Scientist: The target is a YCII-related domain-containing protein from Bacillota, possibly just one domain of it: MKSPGKNSTPTSFRKASADMAQFIAFLTLSERMLAKKDWNDADETLVMEHFARLQRFAKQGKVIMAGRTQDDPPVGLVLFYAESLEDANDFIEDDPAVMGDVMRAVVRPYKVAVSNALLS

The starting binder is this nanobody: QVQLAESGGGLVQAGGSLRLSCAASGRTSRFRVDGWFRQAPGKERDFVAGINSKEGGPYYADSVKGRFTITRDNYKNTLYLQMDSLKPEDTAVYYCKGKVRIDETGEVVRVWGQGTLVTVSS

The predicted pose of the binder on its target:
């Protein structure tokens, strides 16, 4: 029986993430959305595109986890890798819900100190 | 300091077309225009169309998909909205939006234009 060799040059986002910092985004509803009683189809579409984007980047390894608080109003949390705070802000501002003023974002540098198998 | 100026609004018959422009002026080196919104009388400001910096989009509200086209000229830092097959329900003040990152904090600040009125008569 032989052990597989070490992957010498993976080009995946996961390899690049070994040298990248972690950031956490706090996503809150914008003032426009807090004032609304009923969301229209454009707002709902932007949130659907937001979710699809997070799923795509989680599959690629850039997004570590995403979720939201279960209170009213909720706060979304997105933990992800980026090369710098500037790059982290660029990543979040390209989110369709942020671009479309459904959500506001504040991004902070972060460090996962403790986790369990749920996040592995 | 960046200011956004929308132009191209006016009165048009249903079925007609208009082209909106949004020009940035002032200190624009890190500023980017990225979206159109509209506000009808007595309603909230709603998303119409947006275009991202690097990936994804363009995105459209379902009510305008197939009729409106957003484009951006990155050299001129100008955002356009081609509006075809206009309907009376498209009547609104149209606003553009952009963003600029503050180098010292990395914080992104939103900037809104003052609006241009589009009126579509039946």
């Amino acid at each position: 029986m032989k052990s597989p060799g070490k992957n010498s040059t993976p080009t995946s986002f996961r390899k690049a993430s070994a040298d990248m910092a972690q950031f956490i985004a706090f996503l809150t509803l914008s003032e426009r959305m807090l004032a609304k009683k009923d969301w229209n189809d454009a707002d709902e579409t932007l949130v659907m595109e937001h979710f699809a984007r997070l799923q795509r980047f989680a599959k690629q390894g850039k997004v570590i986890m995403a979720g939201r608080t279960q209170d009213d109003p909720p706060v979304g949390l997105v933990l992800f890798y980026a090369e710098s705070l500037e790059d982290a802000n660029d990543f979040i501002e390209d989110d369709p819900a942020v671009m479309g003023d459904v959500m506001r974002a504040v991004v902070r540098p972060y460090k996962v100190a403790v986790s369990n198998a749920l996040l592995s | 300091q960046v200011q956004l100026a929308e132009s191209g609004g006016g009165l048009v018959q249903a079925g007609g077309s208009l082209r909106l422009s949004c020009a940035a002026s002032g200190r624009t080196s890190r500023f980017r225009v990225d979206g159109w919104f509209r506000q009808a009388p007595g309603k909230e400001r709603d998303f119409v169309a947006g275009i991202n910096s690097k990936e994804g989009g363009p995105y459209y509200a379902d009510s305008v998909k197939g009729r409106f086209t957003i484009t951006r000229d990155n050299y001129k830092n100008t955002l356009y909205l081609q509006m075809d097959s206009l309907k009376p329900e498209d009547t609104a003040v149209y606003y553009c939006k952009g963003k600029v990152r503050i180098d010292e904090t990395g914080e992104v600040v939103r900037v809104w234009g003052q609006g241009t009125l589009v009126t579509v008569s039946s």

How does it sit?

Colleague: All structures and outcomes here are computed, not measured. Numbering is sequential along each chain, with no antibody scheme.

The nanobody meets a mostly helical surface. Its CDRs face an acidic stretch containing target E86, D90, E93 and D94, while its E55 pairs with target R53 and R56. Binder F37, F47 and Y59 cover a more hydrophobic patch around target L46, P96, M99 and G100. Framework D46 forms salt bridges with target R32 and K36.

Scientist: What does Y59D do in CDR2?

Colleague: It is predicted to weaken binding greatly. The tyrosine rests against target E49, P96 and M99, whereas the aspartate design cannot be placed reliably. Losing the ring and bringing a negative charge toward target E49 probably both contribute. The starting design remains the incumbent, the best so far.

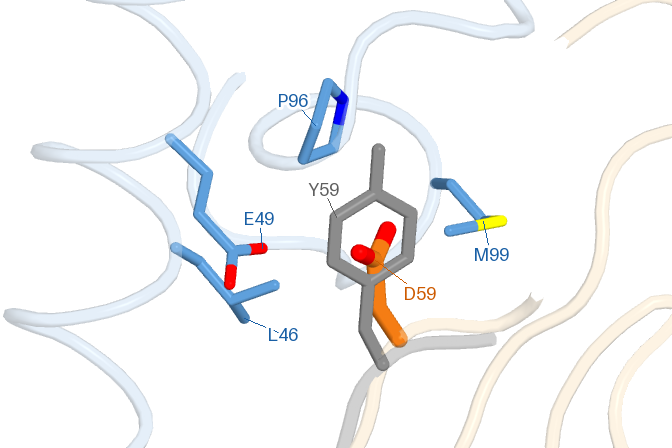
Y59D near target L46, E49, P96 and M99, with the old side chain gray, the new one orange and target residues blue. Dashes in these pictures mark polar contacts in a single prediction; the discussion ignores those that don't recur across predictions.

Scientist: And G50E, also in CDR2?

Colleague: That is a large predicted loss, so glycine stays. G50 only grazes target M99, and with glutamate no dependable binding arrangement emerges. My inference is that a long, charged side chain is hard to accommodate beside the hydrophobic patch.

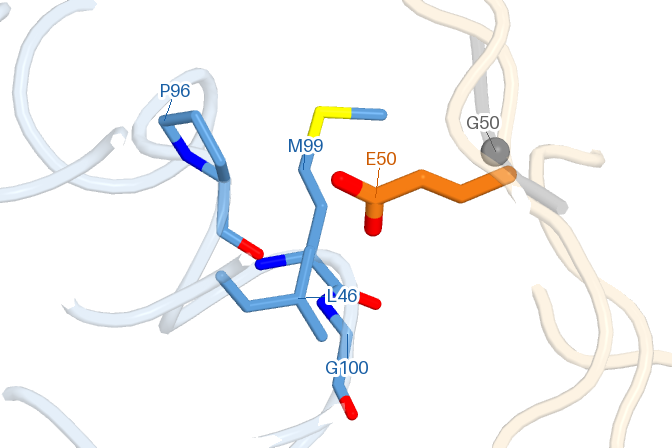
G50E with target L46, P96, M99 and G100.

Scientist: What about K99Y in CDR3?

Colleague: It is expected to enhance affinity, and this design becomes the incumbent. Lysine lies against target E93 and forms a salt bridge with target D94. Tyrosine keeps the packing and trades the bridge for a hydrogen bond to target D90. Binder S53 also gains a hydrogen bond to target D94, and binder K54 a salt bridge with target D87. A neutral ring with a hydroxyl apparently suits this acidic spot better than a flexible positive charge.

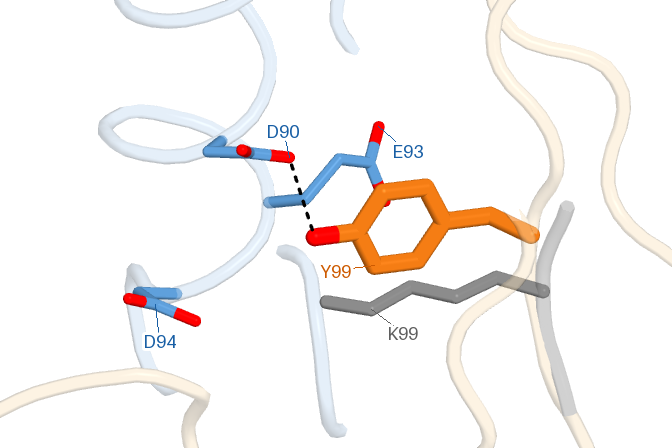
K99Y beside target D90, E93 and D94.

Scientist: With Y99 in place, how does D34N in CDR1 fare?

Colleague: Predicted affinity is about the same, so it isn't kept. Aspartate touches target M99 and sits near the like charge of target E93; asparagine hardly reaches either. Binder R32 gains a salt bridge to target E86 while binder R101 loses one to target D90, so the effects may cancel.

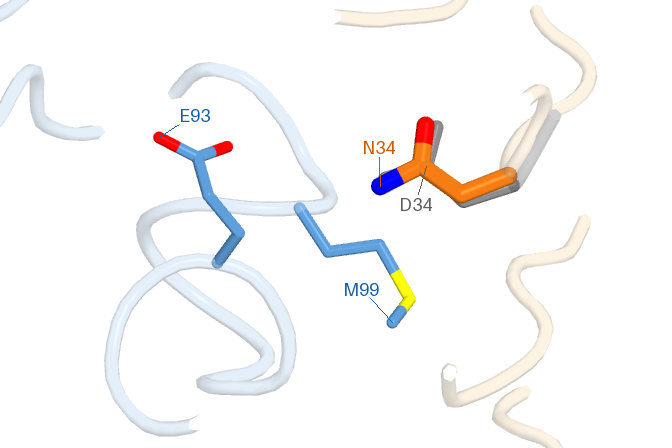
D34N with target E93 and M99.

Scientist: What happens with G106V and R110N together in CDR3?

Colleague: The pair is expected to hurt and is dropped. Glycine's backbone hydrogen bond to target N89 disappears, and valine merely brushes target residues 106 to 108. Asparagine gives up arginine's salt bridge to target E93 and just skims target D101. Binder Y99 and R101 also lose polar links to target D90 and E86, respectively. The loop may be displaced, but neither change can be blamed alone.

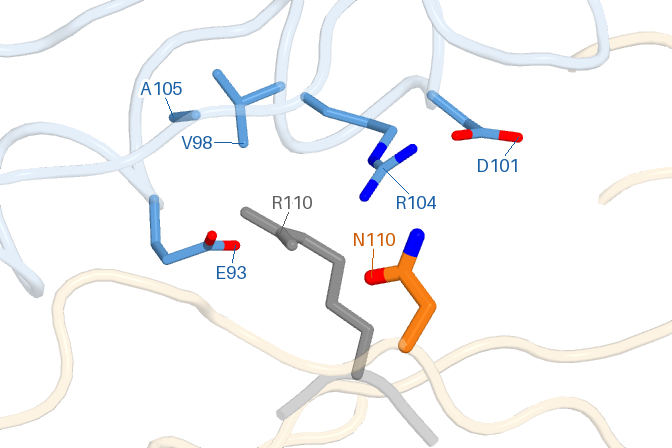
R110N among target E93, V98, D101, R104 and A105.

Scientist: And R101G with R110K, in the same loop?

Colleague: The predicted effect is roughly neutral, leaving the incumbent in place. Glycine loses arginine's salt bridges to target E86 and D90, while lysine preserves the one to target E93. Binder R30 picks up bridges to target D87 and D90, which may compensate.

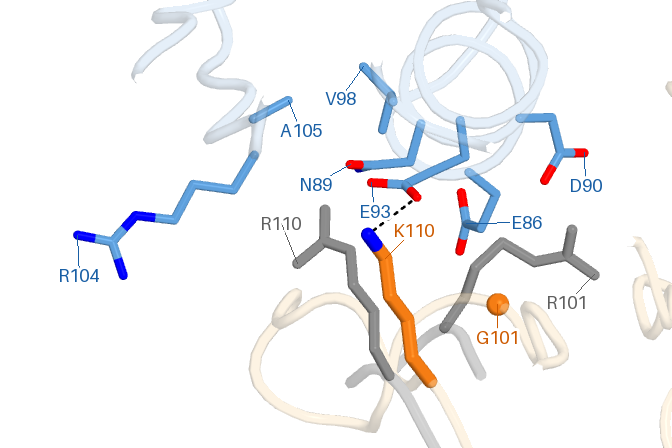
R101G and R110K with target residues including E86, N89, D90 and E93.

Scientist: What does S53Q do in CDR2?

Colleague: It is expected neither to help nor to hurt, so serine stays. Both residues hydrogen-bond through their backbone to target D94. Glutamine replaces serine's additional hydrogen bond to that residue with packing, apparently an even trade.

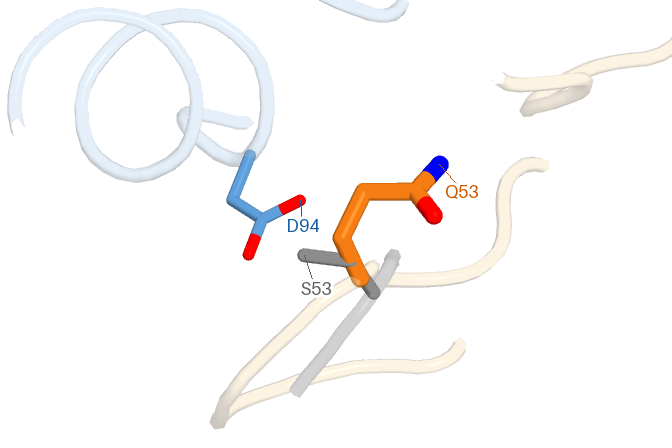
S53Q beside target D94.

Scientist: How about G50R in CDR2?

Colleague: It is expected to reduce affinity sharply and is discarded. Where glycine makes little contact, arginine forms a salt bridge with target E49 and lies against target P96 and M99. However, binder N52 and S53 lose contacts with target D94, and binder K54 loses its bridge to target D87. Since both charges fare badly here, bulk that disturbs CDR2 is a plausible cause.

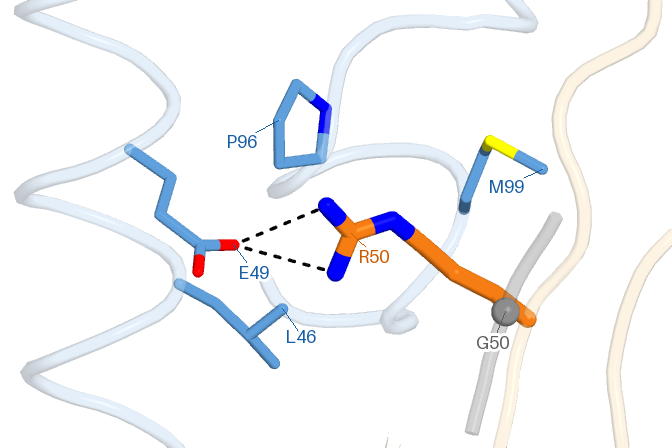
G50R with target L46, E49, P96 and M99.

Scientist: What if CDR2 takes both G50F and N52Y?

Colleague: The predicted effect is negative, and the incumbent stands. Phenylalanine reaches target L46, P96, M99 and G100, far more than glycine does. Tyrosine keeps asparagine's contact with target D94 and adds P96, but binder Y59 shifts from target P96 to L46. Crowding would fit all the changes at position 50, though this design doesn't separate the effects of its two rings.

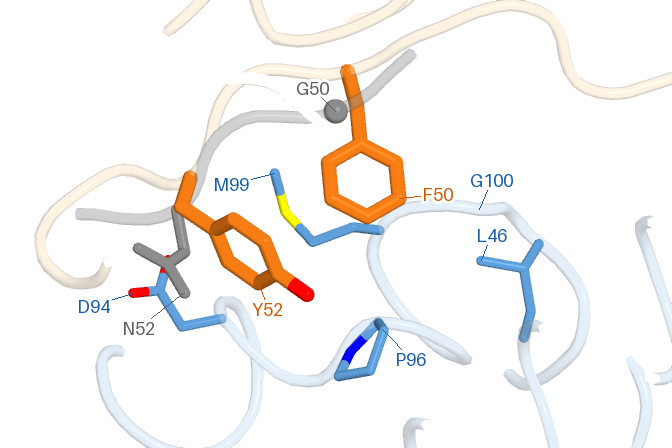
G50F and N52Y near target L46, D94, P96, M99 and G100.

Scientist: And D34S in CDR1 with Y99H in CDR3?

Colleague: Together they are predicted to weaken binding, so neither is kept. Serine removes the charge near target E93 but scarcely touches target M99. Histidine still rests on target E93, without tyrosine's hydrogen bond to target D90, and binder K54 loses its bridge to target D87. The shorter ring may lack the reach, although the serine could also matter.

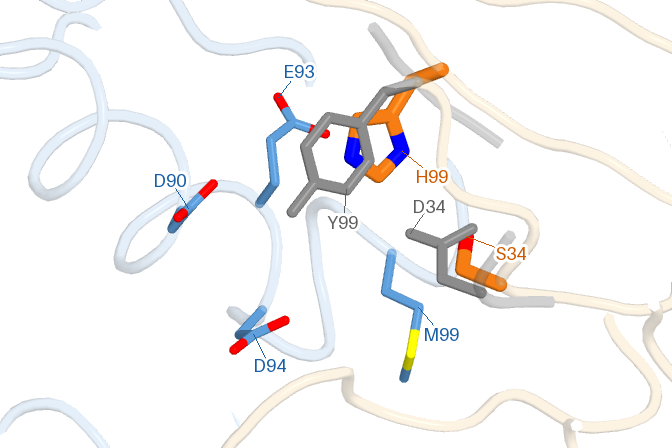
D34S and Y99H with target D90, E93, D94 and M99.

Scientist: What comes of S53W in CDR2 with R101Q in CDR3?

Colleague: A predicted gain, making this the new incumbent. Tryptophan loses serine's side-chain hydrogen bond to target D94, keeps the backbone one and leans on target D90. Glutamine replaces arginine's salt bridges with hydrogen bonds to target N89, D90 and the backbone of E86. Meanwhile, binder R32 gains a salt bridge to target E86. An amide can both donate and accept hydrogen bonds, which may suit this polar stretch, but the credit belongs to the pair.

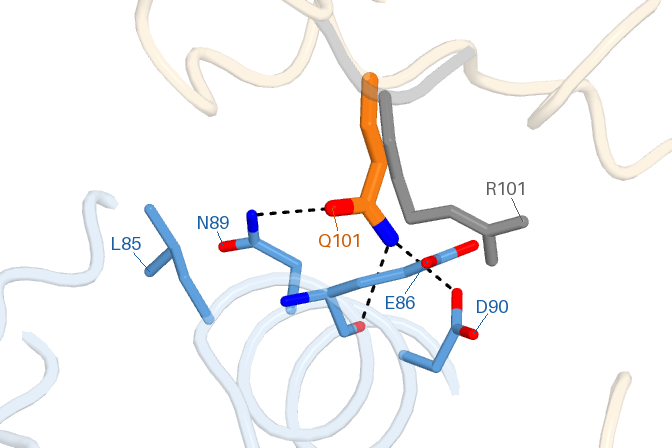
R101Q beside target L85, E86, N89 and D90.

Scientist: On that background, what does R110H in CDR3 do?

Colleague: Predicted binding hardly moves, and arginine is retained. It forms salt bridges with target E93 and D101 and hydrogen bonds to the backbone of target V98 and M103. Histidine offers only a hydrogen bond to target E93. The contacts don't explain why losing so much costs so little.

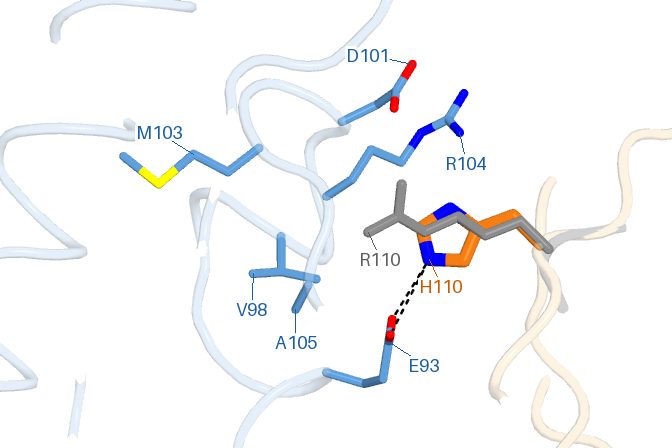
R110H among target E93, V98, D101, M103, R104 and A105.

Scientist: And N52S in CDR2?

Colleague: There is no clear predicted gain or loss, so the incumbent holds. Serine still touches target D94 but lacks asparagine's hydrogen bond to its backbone. Some packing against target M99 and D90 also goes, suggesting that these contacts have some slack.

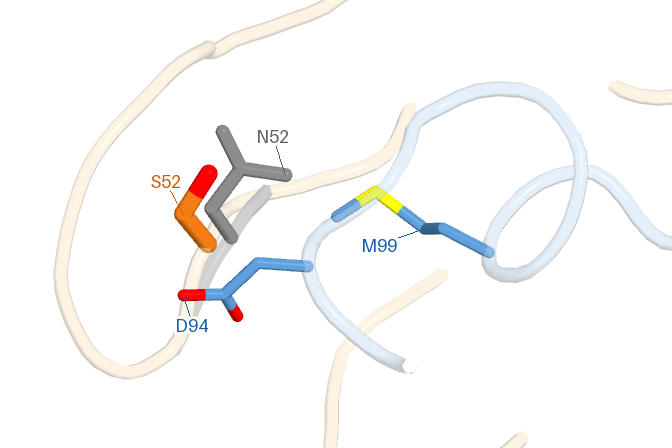
N52S with target D94 and M99.

Scientist: How does D34N in CDR1 fare on this incumbent?

Colleague: Expected affinity is again essentially unchanged, and aspartate stays. Asparagine removes the like charge near target E93 but loosens contact with target M99. Binder R110 gains a hydrogen bond to the backbone of target A105, while binder N52 loses its own to target D94. The repulsion seems a minor burden at most.

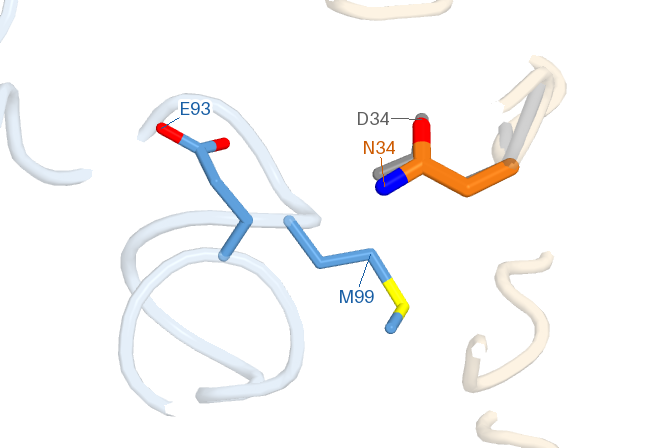
D34N beside target E93 and M99.

Scientist: What about D34T in CDR1 with G106A in CDR3?

Colleague: The predicted effect is neutral, so neither carries forward. Threonine makes less contact with target M99 than aspartate does. Alanine keeps glycine's backbone hydrogen bond to target N89 and adds packing against target L85. Binder K97 and R110 gain hydrogen bonds to the target backbone, but R110 loses other polar contacts, perhaps evening things out.

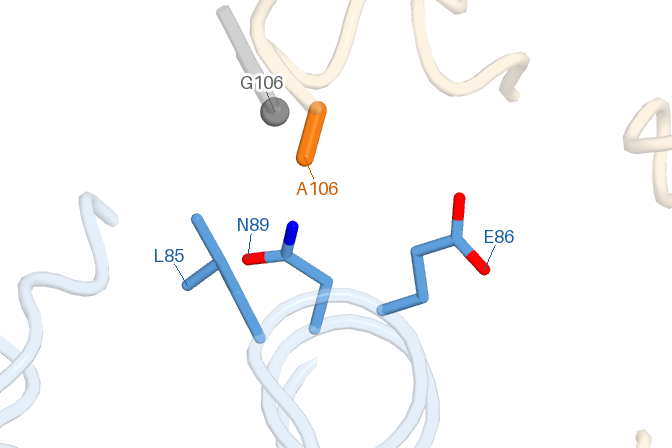
G106A near target L85, E86 and N89.

Scientist: And R32K in CDR1 with G106H in CDR3?

Colleague: They are predicted to leave binding much as it is, and the incumbent remains. Lysine keeps arginine's salt bridge to target D90 but not the one to target E86. Histidine preserves the backbone bond to target N89 and adds contact with target L85 and E86, so position 106 can evidently hold a larger residue.

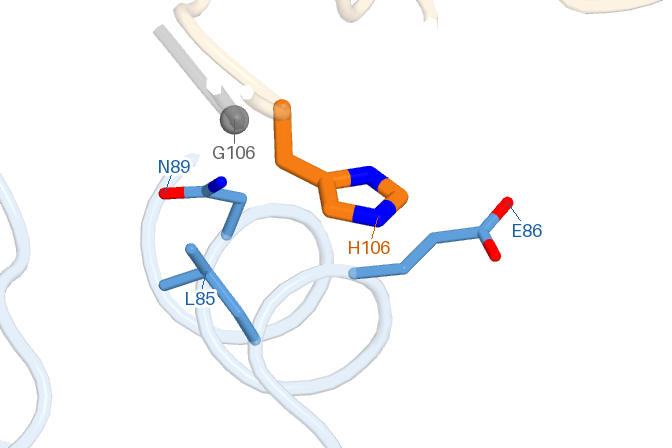
G106H with target L85, E86 and N89.

Scientist: Which design is best overall?

Colleague: The one carrying S53W, K99Y and R101Q, which has a confidently modelled interface and is predicted to bind far more strongly than the start: QVQLAESGGGLVQAGGSLRLSCAASGRTSRFRVDGWFRQAPGKERDFVAGINWKEGGPYYADSVKGRFTITRDNYKNTLYLQMDSLKPEDTAVYYCKGYVQIDETGEVVRVWGQGTLVTVSS

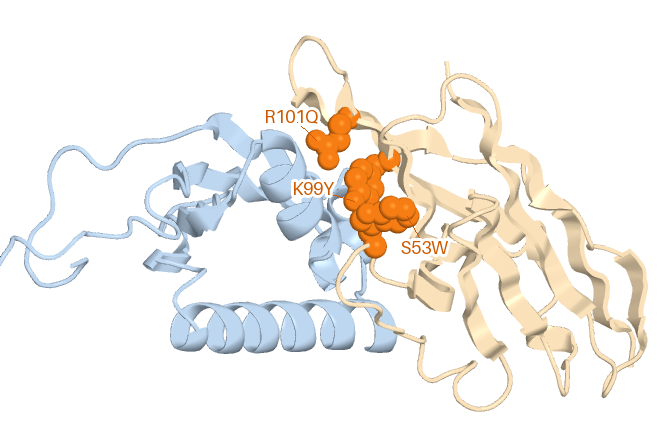
The whole final complex, with the target pale blue, the binder pale orange and side chains that differ from the start as orange spheres.

Scientist: So what does this target want from a binder?

Colleague: Along the target's acidic helix, the predictions favor packing and well-placed hydrogen bonds over positive charge alone: tyrosine at binder position 99, and tryptophan at 53 together with glutamine at 101. Binder R30, R32 and K54 supply salt bridges around them, and the CDR2 backbone holds target D94.

At the hydrophobic patch, the favored design keeps aromatic F37, F47 and Y59 on the binder, though only Y59 is probed, and glycine at 50. Aspartate at 59 and glutamate or arginine at 50 bring the largest predicted losses. Paired rings at 50 and 52 are also best avoided, as is H99 combined with S34.

Binder positions 34, 106 and 110 look more forgiving. Still, the tolerated designs keep a backbone hydrogen bond from 106 to target N89 and a polar link from 110 to target E93, and the predictions favor preserving both.